# An antibody Fv against a Paenibacillus XRE family regulator

The binder covers a surface of short helices and loops on an XRE family transcriptional regulator from Paenibacillus. This surface takes in the N-terminal segment, a loop with a hydrophobic valine and leucine flanked by basic residues, and a patch farther along the chain.

Target sequence: MTRIQFRLVEARKKNGLTPNQVSEATGIDMRTLSGLEKGVLRPDPEKLSKLAKLYEVSVDWLRGHINNPKTTLSEDEKAAANAITSYDLAAFLEQPFEHNGKPLNREAKKKLYVMAQLLLDQDD

Starting Fv: VH: QVQLQQSGPELVRPGVSVKISCKGSGHSFTGYLMHWVRQSHVKSLEWIGVIDPDDGLTNYNQRFKGKATMTVDKSSSTAYLELARLTSEDSAIYYCSREISTPDTIEMYWGQGTTLTVSS VL: DIMLTQSPLSLPVSLGDQASISCRSSQGFDPYYYDYELEWYLQKPGQSPKLLIYKVSNRASGVPDRFSGSGSGTDFILKISRVEAEDLGVYYCFQRYTDHRTFGGGTKLEIK

The predicted pose of the binder on its target:
Amino acid sequence: MTRIQFRLVEARKKNGLTPNQVSEATGIDMRTLSGLEKGVLRPDPEKLSKLAKLYEVSVDWLRGHINNPKTTLSEDEKAAANAITSYDLAAFLEQPFEHNGKPLNREAKKKLYVMAQLLLDQDD
Amino acid sequence: QVQLQQSGPELVRPGVSVKISCKGSGHSFTGYLMHWVRQSHVKSLEWIGVIDPDDGLTNYNQRFKGKATMTVDKSSSTAYLELARLTSEDSAIYYCSREISTPDTIEMYWGQGTTLTVSS
Amino acid sequence: DIMLTQSPLSLPVSLGDQASISCRSSQGFDPYYYDYELEWYLQKPGQSPKLLIYKVSNRASGVPDRFSGSGSGTDFILKISRVEAEDLGVYYCFQRYTDHRTFGGGTKLEIK
């Protein structure tokens, strides 16, 4: 939805940073940063990761895929979501879920999987 | 009303340089990006590069580095594309294109094209 | 550089038909990022190109709703639900995901 050059400017300004301060913190030179913020240049994954970390936002938000700047998925969350959407219970059971700092046992994971499938299973 | 008026057709010999102009009107000249694109029978559409008229910052397609030079003249609201050491491979229609971007939308306005013919 | 391969090269249709034009990217975008970097243009005979679709699926200003774009990863499609005479010409996809923006080779939409 929102384009990346505009979110880069928004995130920098929200953090109260000047372009020079971003350049010093990330090692990205000021002309490159200007080009990224104006859409002349496109950020590669390394630069995008550095900027997201500095601005305390997710890469997904910077790219305009989500509306909450703090939302990101861990590798475990991605694996769990893929297992649910692909109906792969065995892959889901391998995920290290916890509740109150304690690992979920196999039966608790099965119940969680079934509840997730029910929530996602919508007939048209 | 956004308009882009390009200079007229060019017929030139190999080895020389040519400079194509693109005059903008109906919009802020320095507030938006200007692209250059060429079209030939062999390669179809090729993106040459983009320039920010505000500060002159450029980004070139690697294949056109050393061949193309993009500049602007803010006082006349005119963008220029200079092409060096012309060969028959450079014969094409050259377009300027104005990118007017907002957070939610892109609008693209194109010049009428400038035909360049490089003949021996 | 990202290479965009369009198919078919030529698409003969009758007026009123549905048309589908494919654009395939040589480099996949992450599934979470696919919808921001692909555009579609129409070039009518003797005219400059005109933007139809940006960010995979968003219609540009003044573009009729019979045009729709979709796709993800490496595979993108432009659909025209009912072809009209003014839709004839060459369609190009265009990516701006990387610094070196690239066009597809074009698909000519023409009357049978």

Binder residues carry a VH or VL label, target residues carry none, and numbering is sequential along each chain. Every structure here is modelled, and every binding outcome is a prediction drawn from those models rather than a measurement. Each step mutates the template, meaning the best design so far, and is compared with it.

## CDR-L3 at Leu41 and Arg42

Step 1 changes VL Asp99 to Ala in CDR-L3, and computed binding goes down sharply. The aspartate rests against Leu41 and hydrogen-bonds to the Arg42 backbone. An alanine side chain cannot make that bond, a plausible cause, although the variant yields no reliable pose to inspect.

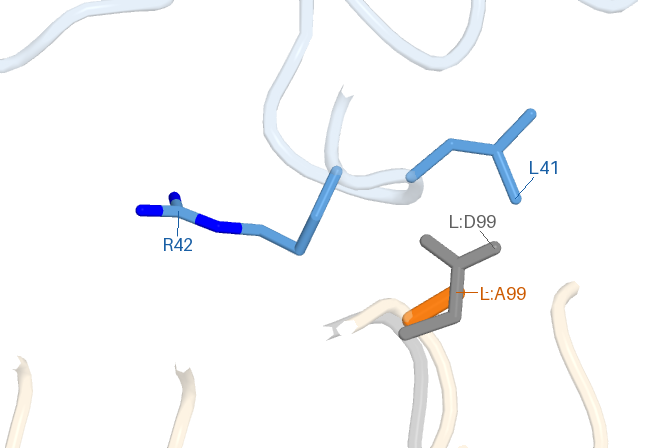
VL Asp99 to Ala beside Leu41 and Arg42, with the old side chain gray, the new one orange and target residues blue. Dashes in these pictures mark polar contacts in a single prediction; the text counts only contacts that most of the models share.

Step 2 combines VH Val50 to Ile with VL Tyr34 to Phe, VL Tyr36 to Phe and VL Asp99 to Glu. Computed binding goes down. VH Ile50 still meets Val40, and the two CDR-L1 positions still lack a steady partner. VL Glu99 lies against Leu41 and Arg42 without the backbone hydrogen bond, and VL Arg96 loses its own bond to Arg42. Glutamate may be too long here, but its effect is not isolated.

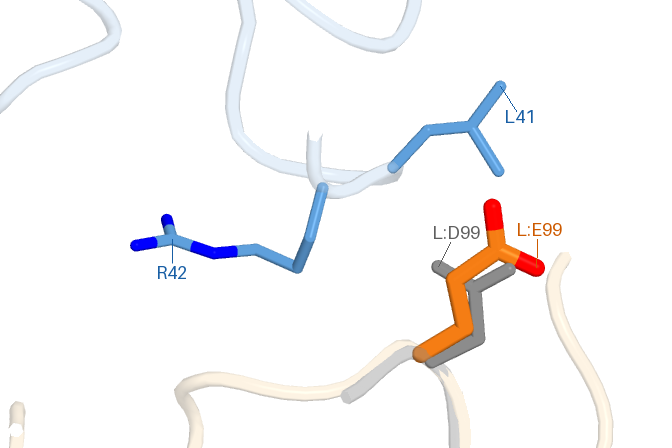
VL Asp99 to Glu near Leu41 and Arg42, with the old binder overlaid on the new pose.

## CDR-H3, CDR-H2 and the VL loops

In step 3, VH Ser101 to His in CDR-H3 leaves computed binding about level, and the template stays. Histidine keeps the contact with Phe6 but gives up serine's hydrogen bond to Arg3, and the salt bridge from VH Glu99 to Arg3 also goes. These polar links appear dispensable in this setting.

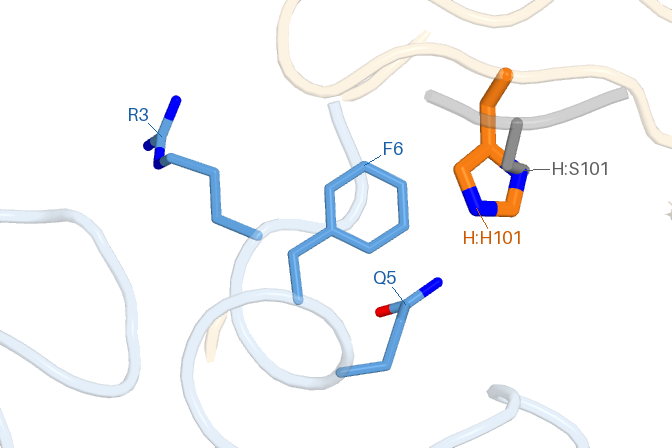
VH Ser101 to His with Arg3, Gln5 and Phe6.

Step 4 brings VH Asn59 to Asp together with VL Tyr33 to Phe, VL Tyr34 to Asn and VL Tyr36 to Arg, and computed binding falls. The new CDR-L1 residues pick up contacts with Arg63 and His65. In CDR-H2, however, VH Asp59 loses the hydrogen bond to the Val40 backbone, perhaps because it lacks asparagine's donor group, and VL Asp99 slips off Leu41. These losses may outweigh the gains.

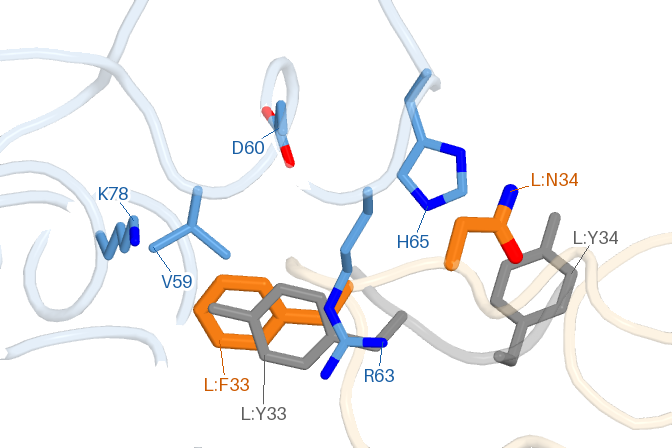
VL Tyr33 to Phe and VL Tyr34 to Asn with Val59, Asp60, Arg63, His65 and Lys78.

Step 5 makes four VL mutations: Tyr32 to Phe, Tyr33 to Gly, Arg96 to Lys and Asp99 to Tyr. Computed binding drops steeply. In the template, these positions contact Lys78, Leu41 and Arg42, whereas the variant cannot be placed with confidence. Losing the aspartate is a suspect, though any of the four could contribute.

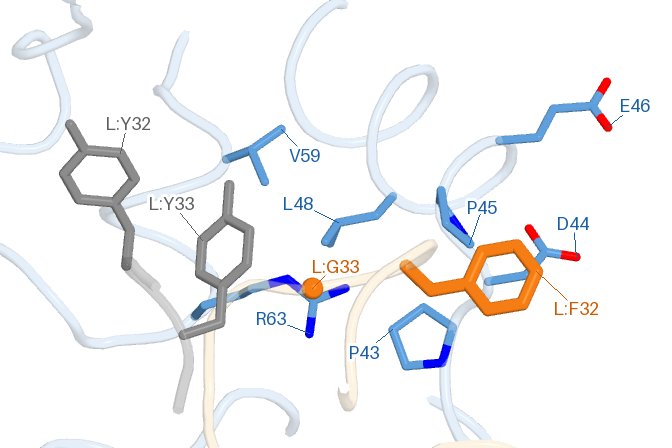
VL Tyr32 to Phe and VL Tyr33 to Gly overlaid on the earlier pose, near Pro45, Val59 and Arg63.

## The VH loops at Arg3, Phe6 and Lys38

Step 6 changes VH Ile106 to Phe in CDR-H3, and computed binding goes up, making this the template. Both side chains lie against Arg3, which now also meets VL Lys55. Meanwhile VH Glu99 and VH Ser101 lose their polar links to Arg3, and VH Asn59 loses its packing against Val40. The fit around Arg3 may improve, but the contacts do not clearly explain the gain.

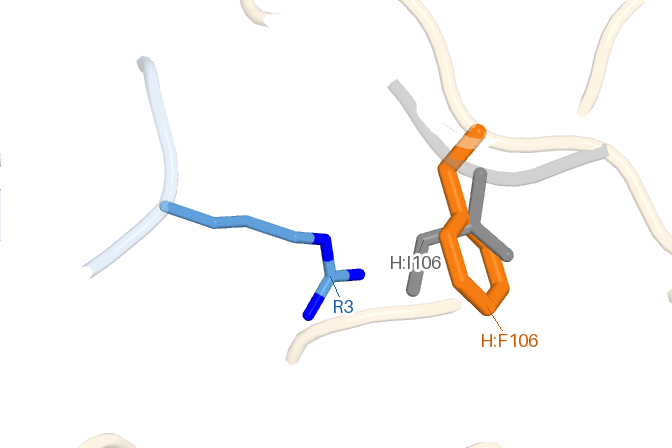
VH Ile106 to Phe at Arg3, with the old binder overlaid on the new pose.

With VH Ser101 to Asp in step 7, computed binding goes down. Where serine now only grazes the target, aspartate forms a salt bridge with Arg3, hydrogen-bonds to Gln5 and contacts Phe6. VL Lys55 loses Arg3, however. That loss, or the cost of stripping water from a carboxylate, may exceed what the new bonds return.

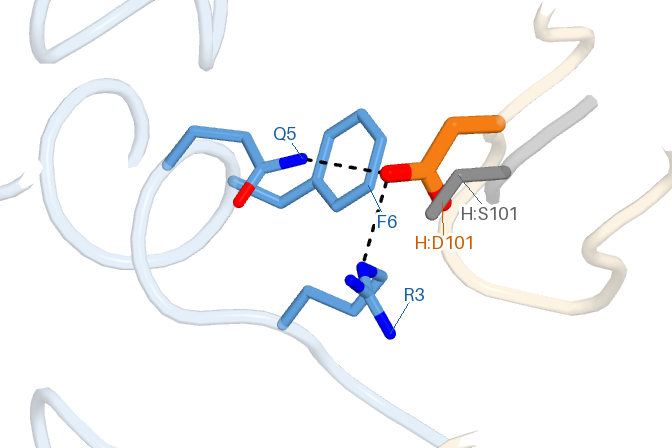
VH Ser101 to Asp with Arg3, Gln5 and Phe6.

Step 8, VH Asp55 to Thr in CDR-H2, raises computed binding and is carried forward. A salt bridge with Lys38 gives way to faint contact with Ser34 and Lys38. VH Leu33 moves from Val40 to Gly39, and VH Leu57 also leaves Val40. With VH Asp52 and VH Asp54 already near Lys38, removing a third acid may ease charge crowding.

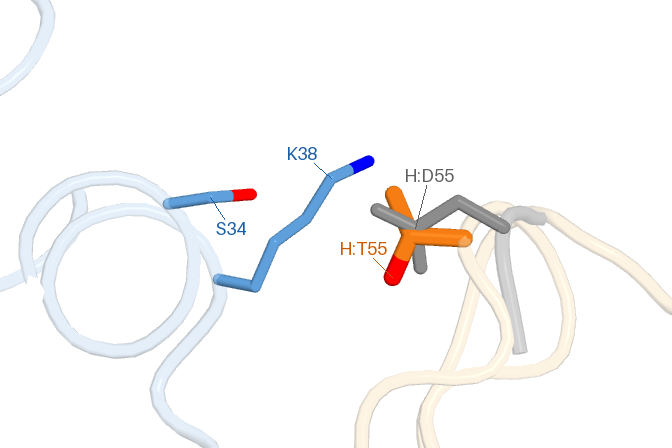
VH Asp55 to Thr beside Ser34 and Lys38.

Step 9 turns VH Pro103 to Gly in CDR-H3, and computed binding declines. Proline sits against Phe6, while glycine only skims it and the N-terminus. The ring probably supplies both a nonpolar surface and a stiffer loop.

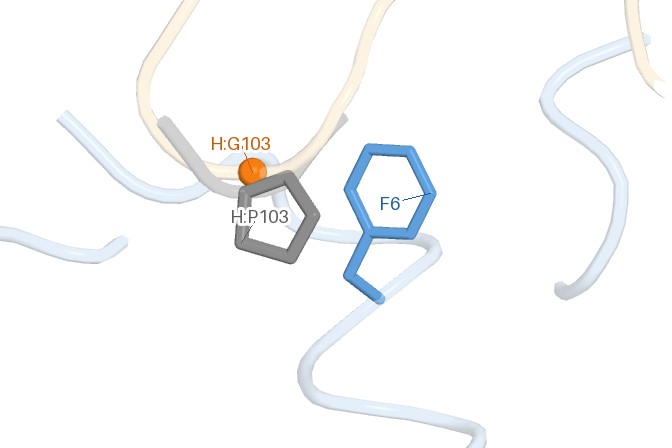
VH Pro103 to Gly at Phe6, with the old binder overlaid on the new pose.

## CDR-L3 and the neighbouring VH loops

Step 10, VL His100 to Gln in CDR-L3, leaves computed binding essentially unchanged and is not kept. Neither side chain holds a steady contact with the target, which fits the outcome.

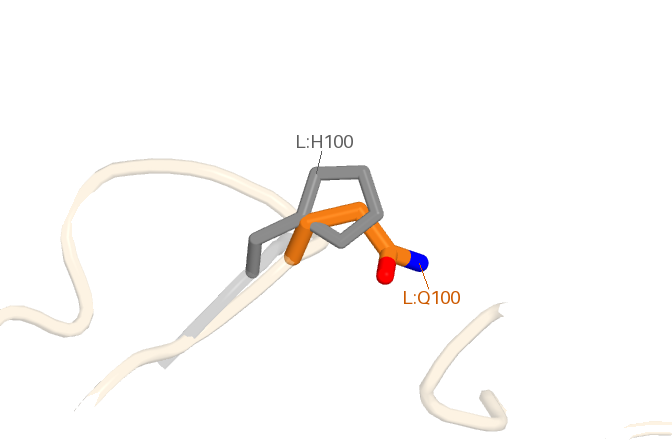
VL His100 to Gln, with no target residue close enough to draw.

After VL Thr98 to Pro in step 11, computed binding goes down. Proline presses on Arg42, which threonine hardly reaches, but the adjacent VL Asp99 loses both its Leu41 contact and its bond to the Arg42 backbone. Proline's restricted geometry may pull that neighbour out of position.

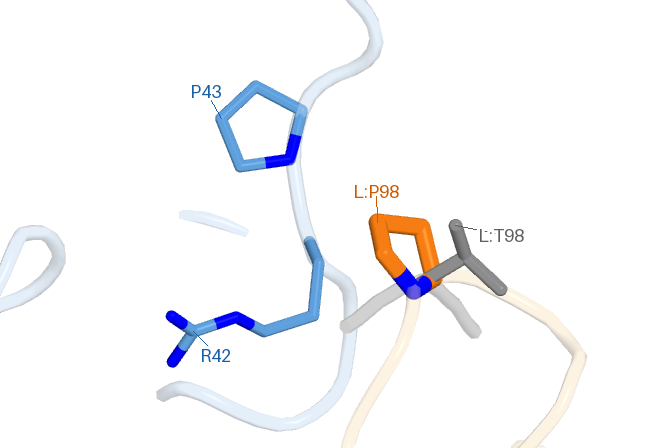
VL Thr98 to Pro beside Arg42 and Pro43.

Step 12 combines VH Asp52 to Ile, VH Thr58 to Phe, VH Phe106 to Tyr and VL Thr98 to Ser. Computed binding goes down a long way. VH Ile52 keeps the Lys38 contact and adds Val40, while the other three contact the target much as before. Elsewhere VL Tyr32 gains His65, but VH Leu33 leaves Gly39, VL Tyr33 leaves Pro45 and VL Asp35 loses a salt bridge with Arg63. VL Arg96 also approaches the like-charged Arg3. Poorer charge matching may contribute, though no single mutation can be blamed.

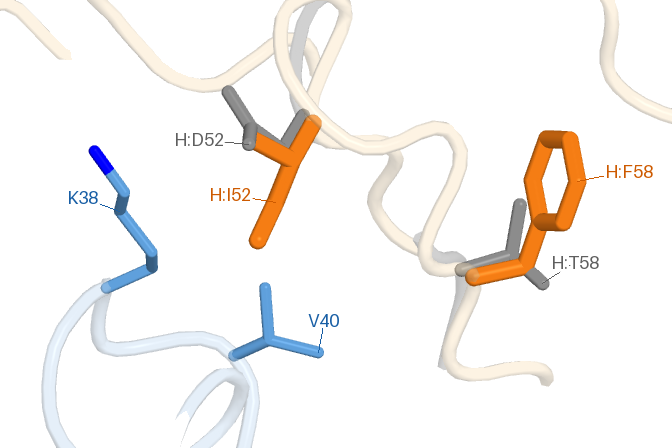
VH Asp52 to Ile and VH Thr58 to Phe near Lys38 and Val40, with the old binder overlaid on the new pose.

In step 13, VH Glu99 to Gly, VH Ser101 to Phe, VH Pro103 to Asp and VL Asp99 to Leu together send computed binding far down. No dependable pose emerges. The set removes the proline at Phe6 and the aspartate at Leu41 and Arg42, and both are costly to replace in earlier single mutations.

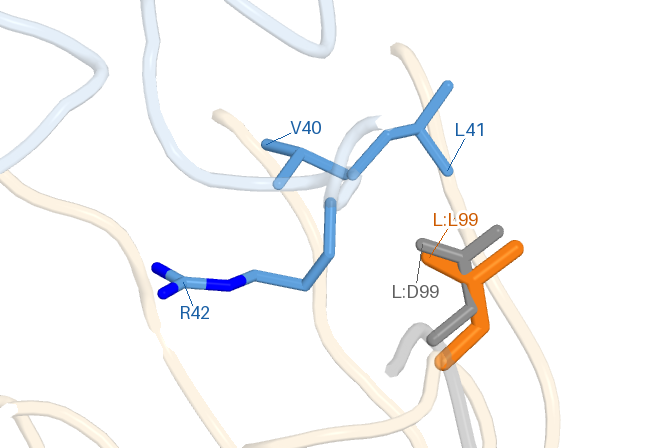
VL Asp99 to Leu overlaid on the earlier pose, with Val40, Leu41 and Arg42.

## CDR-L1, CDR-L3 and the surroundings of Arg3

Step 14 makes four VL mutations: Tyr34 to Gly and Tyr36 to Asn in CDR-L1, with Arg96 to Gln and Tyr97 to Phe in CDR-L3. Computed binding goes up, and all four enter the template. Unlike the tyrosine before it, VL Asn36 engages the target, bonding to the Arg63 backbone and touching His65. VL Gly34 gives up Pro45 and Arg63, and VL Pro31 and VL Tyr32 lose backbone bonds to Arg63.

VL Gln96 gains a backbone hydrogen bond to Arg42, while VL Phe97 remains peripheral. VH Glu99 and VH Ser101 recover their links to Arg3. Removing a positive charge beside this basic surface plausibly helps, but the gain belongs to the set.

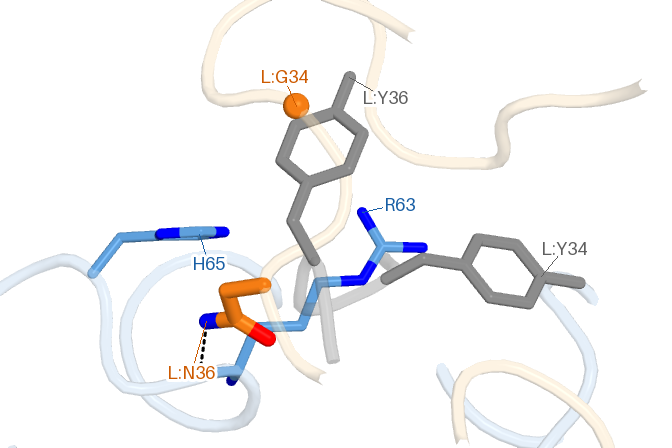
VL Tyr34 to Gly and VL Tyr36 to Asn near Arg63 and His65, with the old binder overlaid on the new pose.

Step 15 takes VL Gln96 to Gly, and computed binding falls sharply. The backbone bond to Arg42 survives, but the binder shifts on the target. VH Glu99 and VH Ser101 lose their bonds to Arg3, and VL Phe29 leaves Pro45. New contacts, including a salt bridge from VL Glu39 to Arg3, apparently fail to compensate. Glutamine may be supporting the arrangement of the loops.

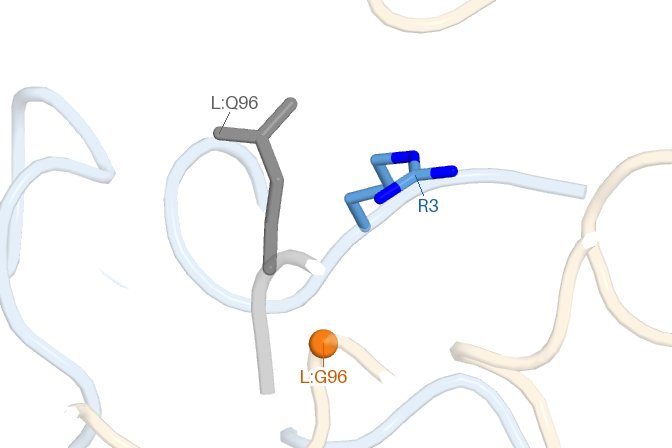
VL Gln96 to Gly with Arg3.

With VL Tyr32 to Gln in step 16, computed binding holds about steady, and the template is retained. Tyrosine lies along the helix bearing Lys78, Ala81 and Asn82, whereas glutamine finds no lasting partner. Either that patch adds little, or new contacts from VH Pro103 to Thr2 and from VL Asn58 to Met1 offset its loss.

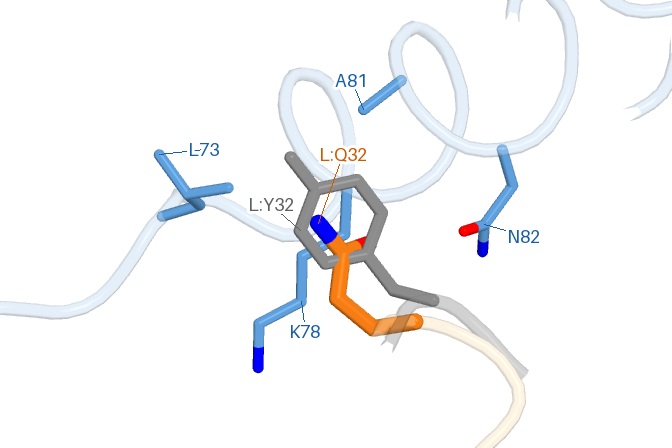
VL Tyr32 to Gln with Leu73, Lys78, Ala81 and Asn82.

Step 17, VH Phe106 to Gln, makes little difference to computed binding and is not adopted. Phenylalanine rests on Arg3, which glutamine only brushes. This suggests that the gain in step 6 does not depend on an aromatic ring and may owe more to removing the branched isoleucine, although the template has changed in between.

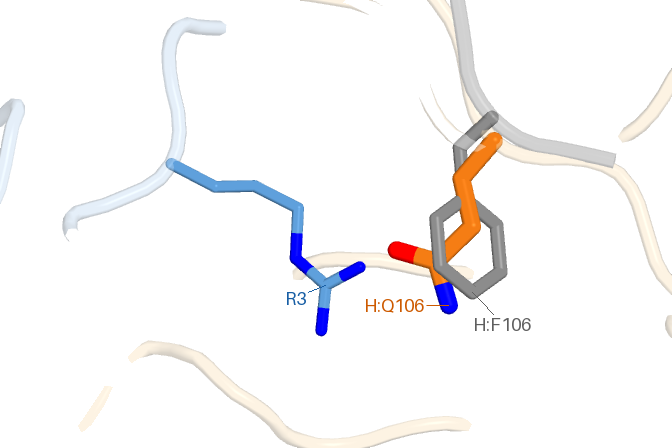
VH Phe106 to Gln at Arg3.

## The whole interface

The best design is the template from step 14, with computed binding far above the start and a confidently modelled interface. Its VH carries Asp55 to Thr and Ile106 to Phe, and its VL carries Tyr34 to Gly, Tyr36 to Asn, Arg96 to Gln and Tyr97 to Phe.

Final Fv: VH: QVQLQQSGPELVRPGVSVKISCKGSGHSFTGYLMHWVRQSHVKSLEWIGVIDPDTGLTNYNQRFKGKATMTVDKSSSTAYLELARLTSEDSAIYYCSREISTPDTFEMYWGQGTTLTVSS VL: DIMLTQSPLSLPVSLGDQASISCRSSQGFDPYYGDNELEWYLQKPGQSPKLLIYKVSNRASGVPDRFSGSGSGTDFILKISRVEAEDLGVYYCFQQFTDHRTFGGGTKLEIK

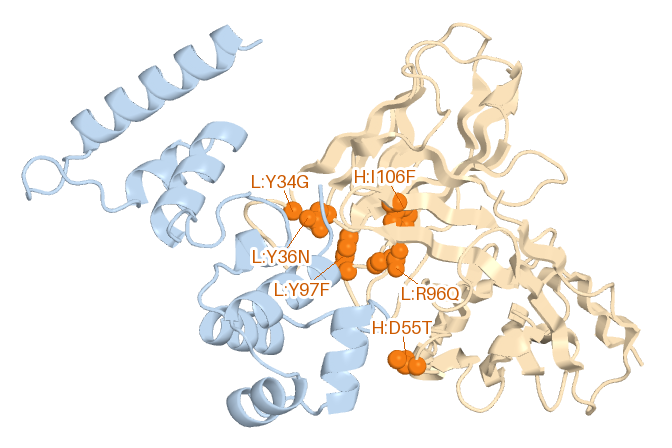
The final complex, with the target pale blue, the binder pale orange and side chains that differ from the start as orange spheres.

The predictions favor a binder that hydrogen-bonds to the target backbone from Gly39 to Arg42, using VL Asp99, VH Asn59 and VL Arg101. The short acid at VL 99 has the strongest support, since every variant replacing it has lower computed binding. They also favor proline at VH 103 against Phe6, and glutamine over glycine at VL 96. A small polar VL Asn36 appears to suit Arg63 and His65, though it is tested only in combination.

Acids at VH 54, VH 99, VL 30 and VL 37 meet the target's basic residues in the final model, yet more negative charge is not always favored: neutral threonine at VH 55 and serine at VH 101 both outperform aspartate. VH 106 accepts phenylalanine or glutamine, and VL 32 and VL 100 tolerate glutamine. The changes to avoid, on these predictions, are glycine at VH 103 or VL 96, proline at VL 98, and new contacts gained at the expense of the bonds to the Val40 and Arg42 backbone.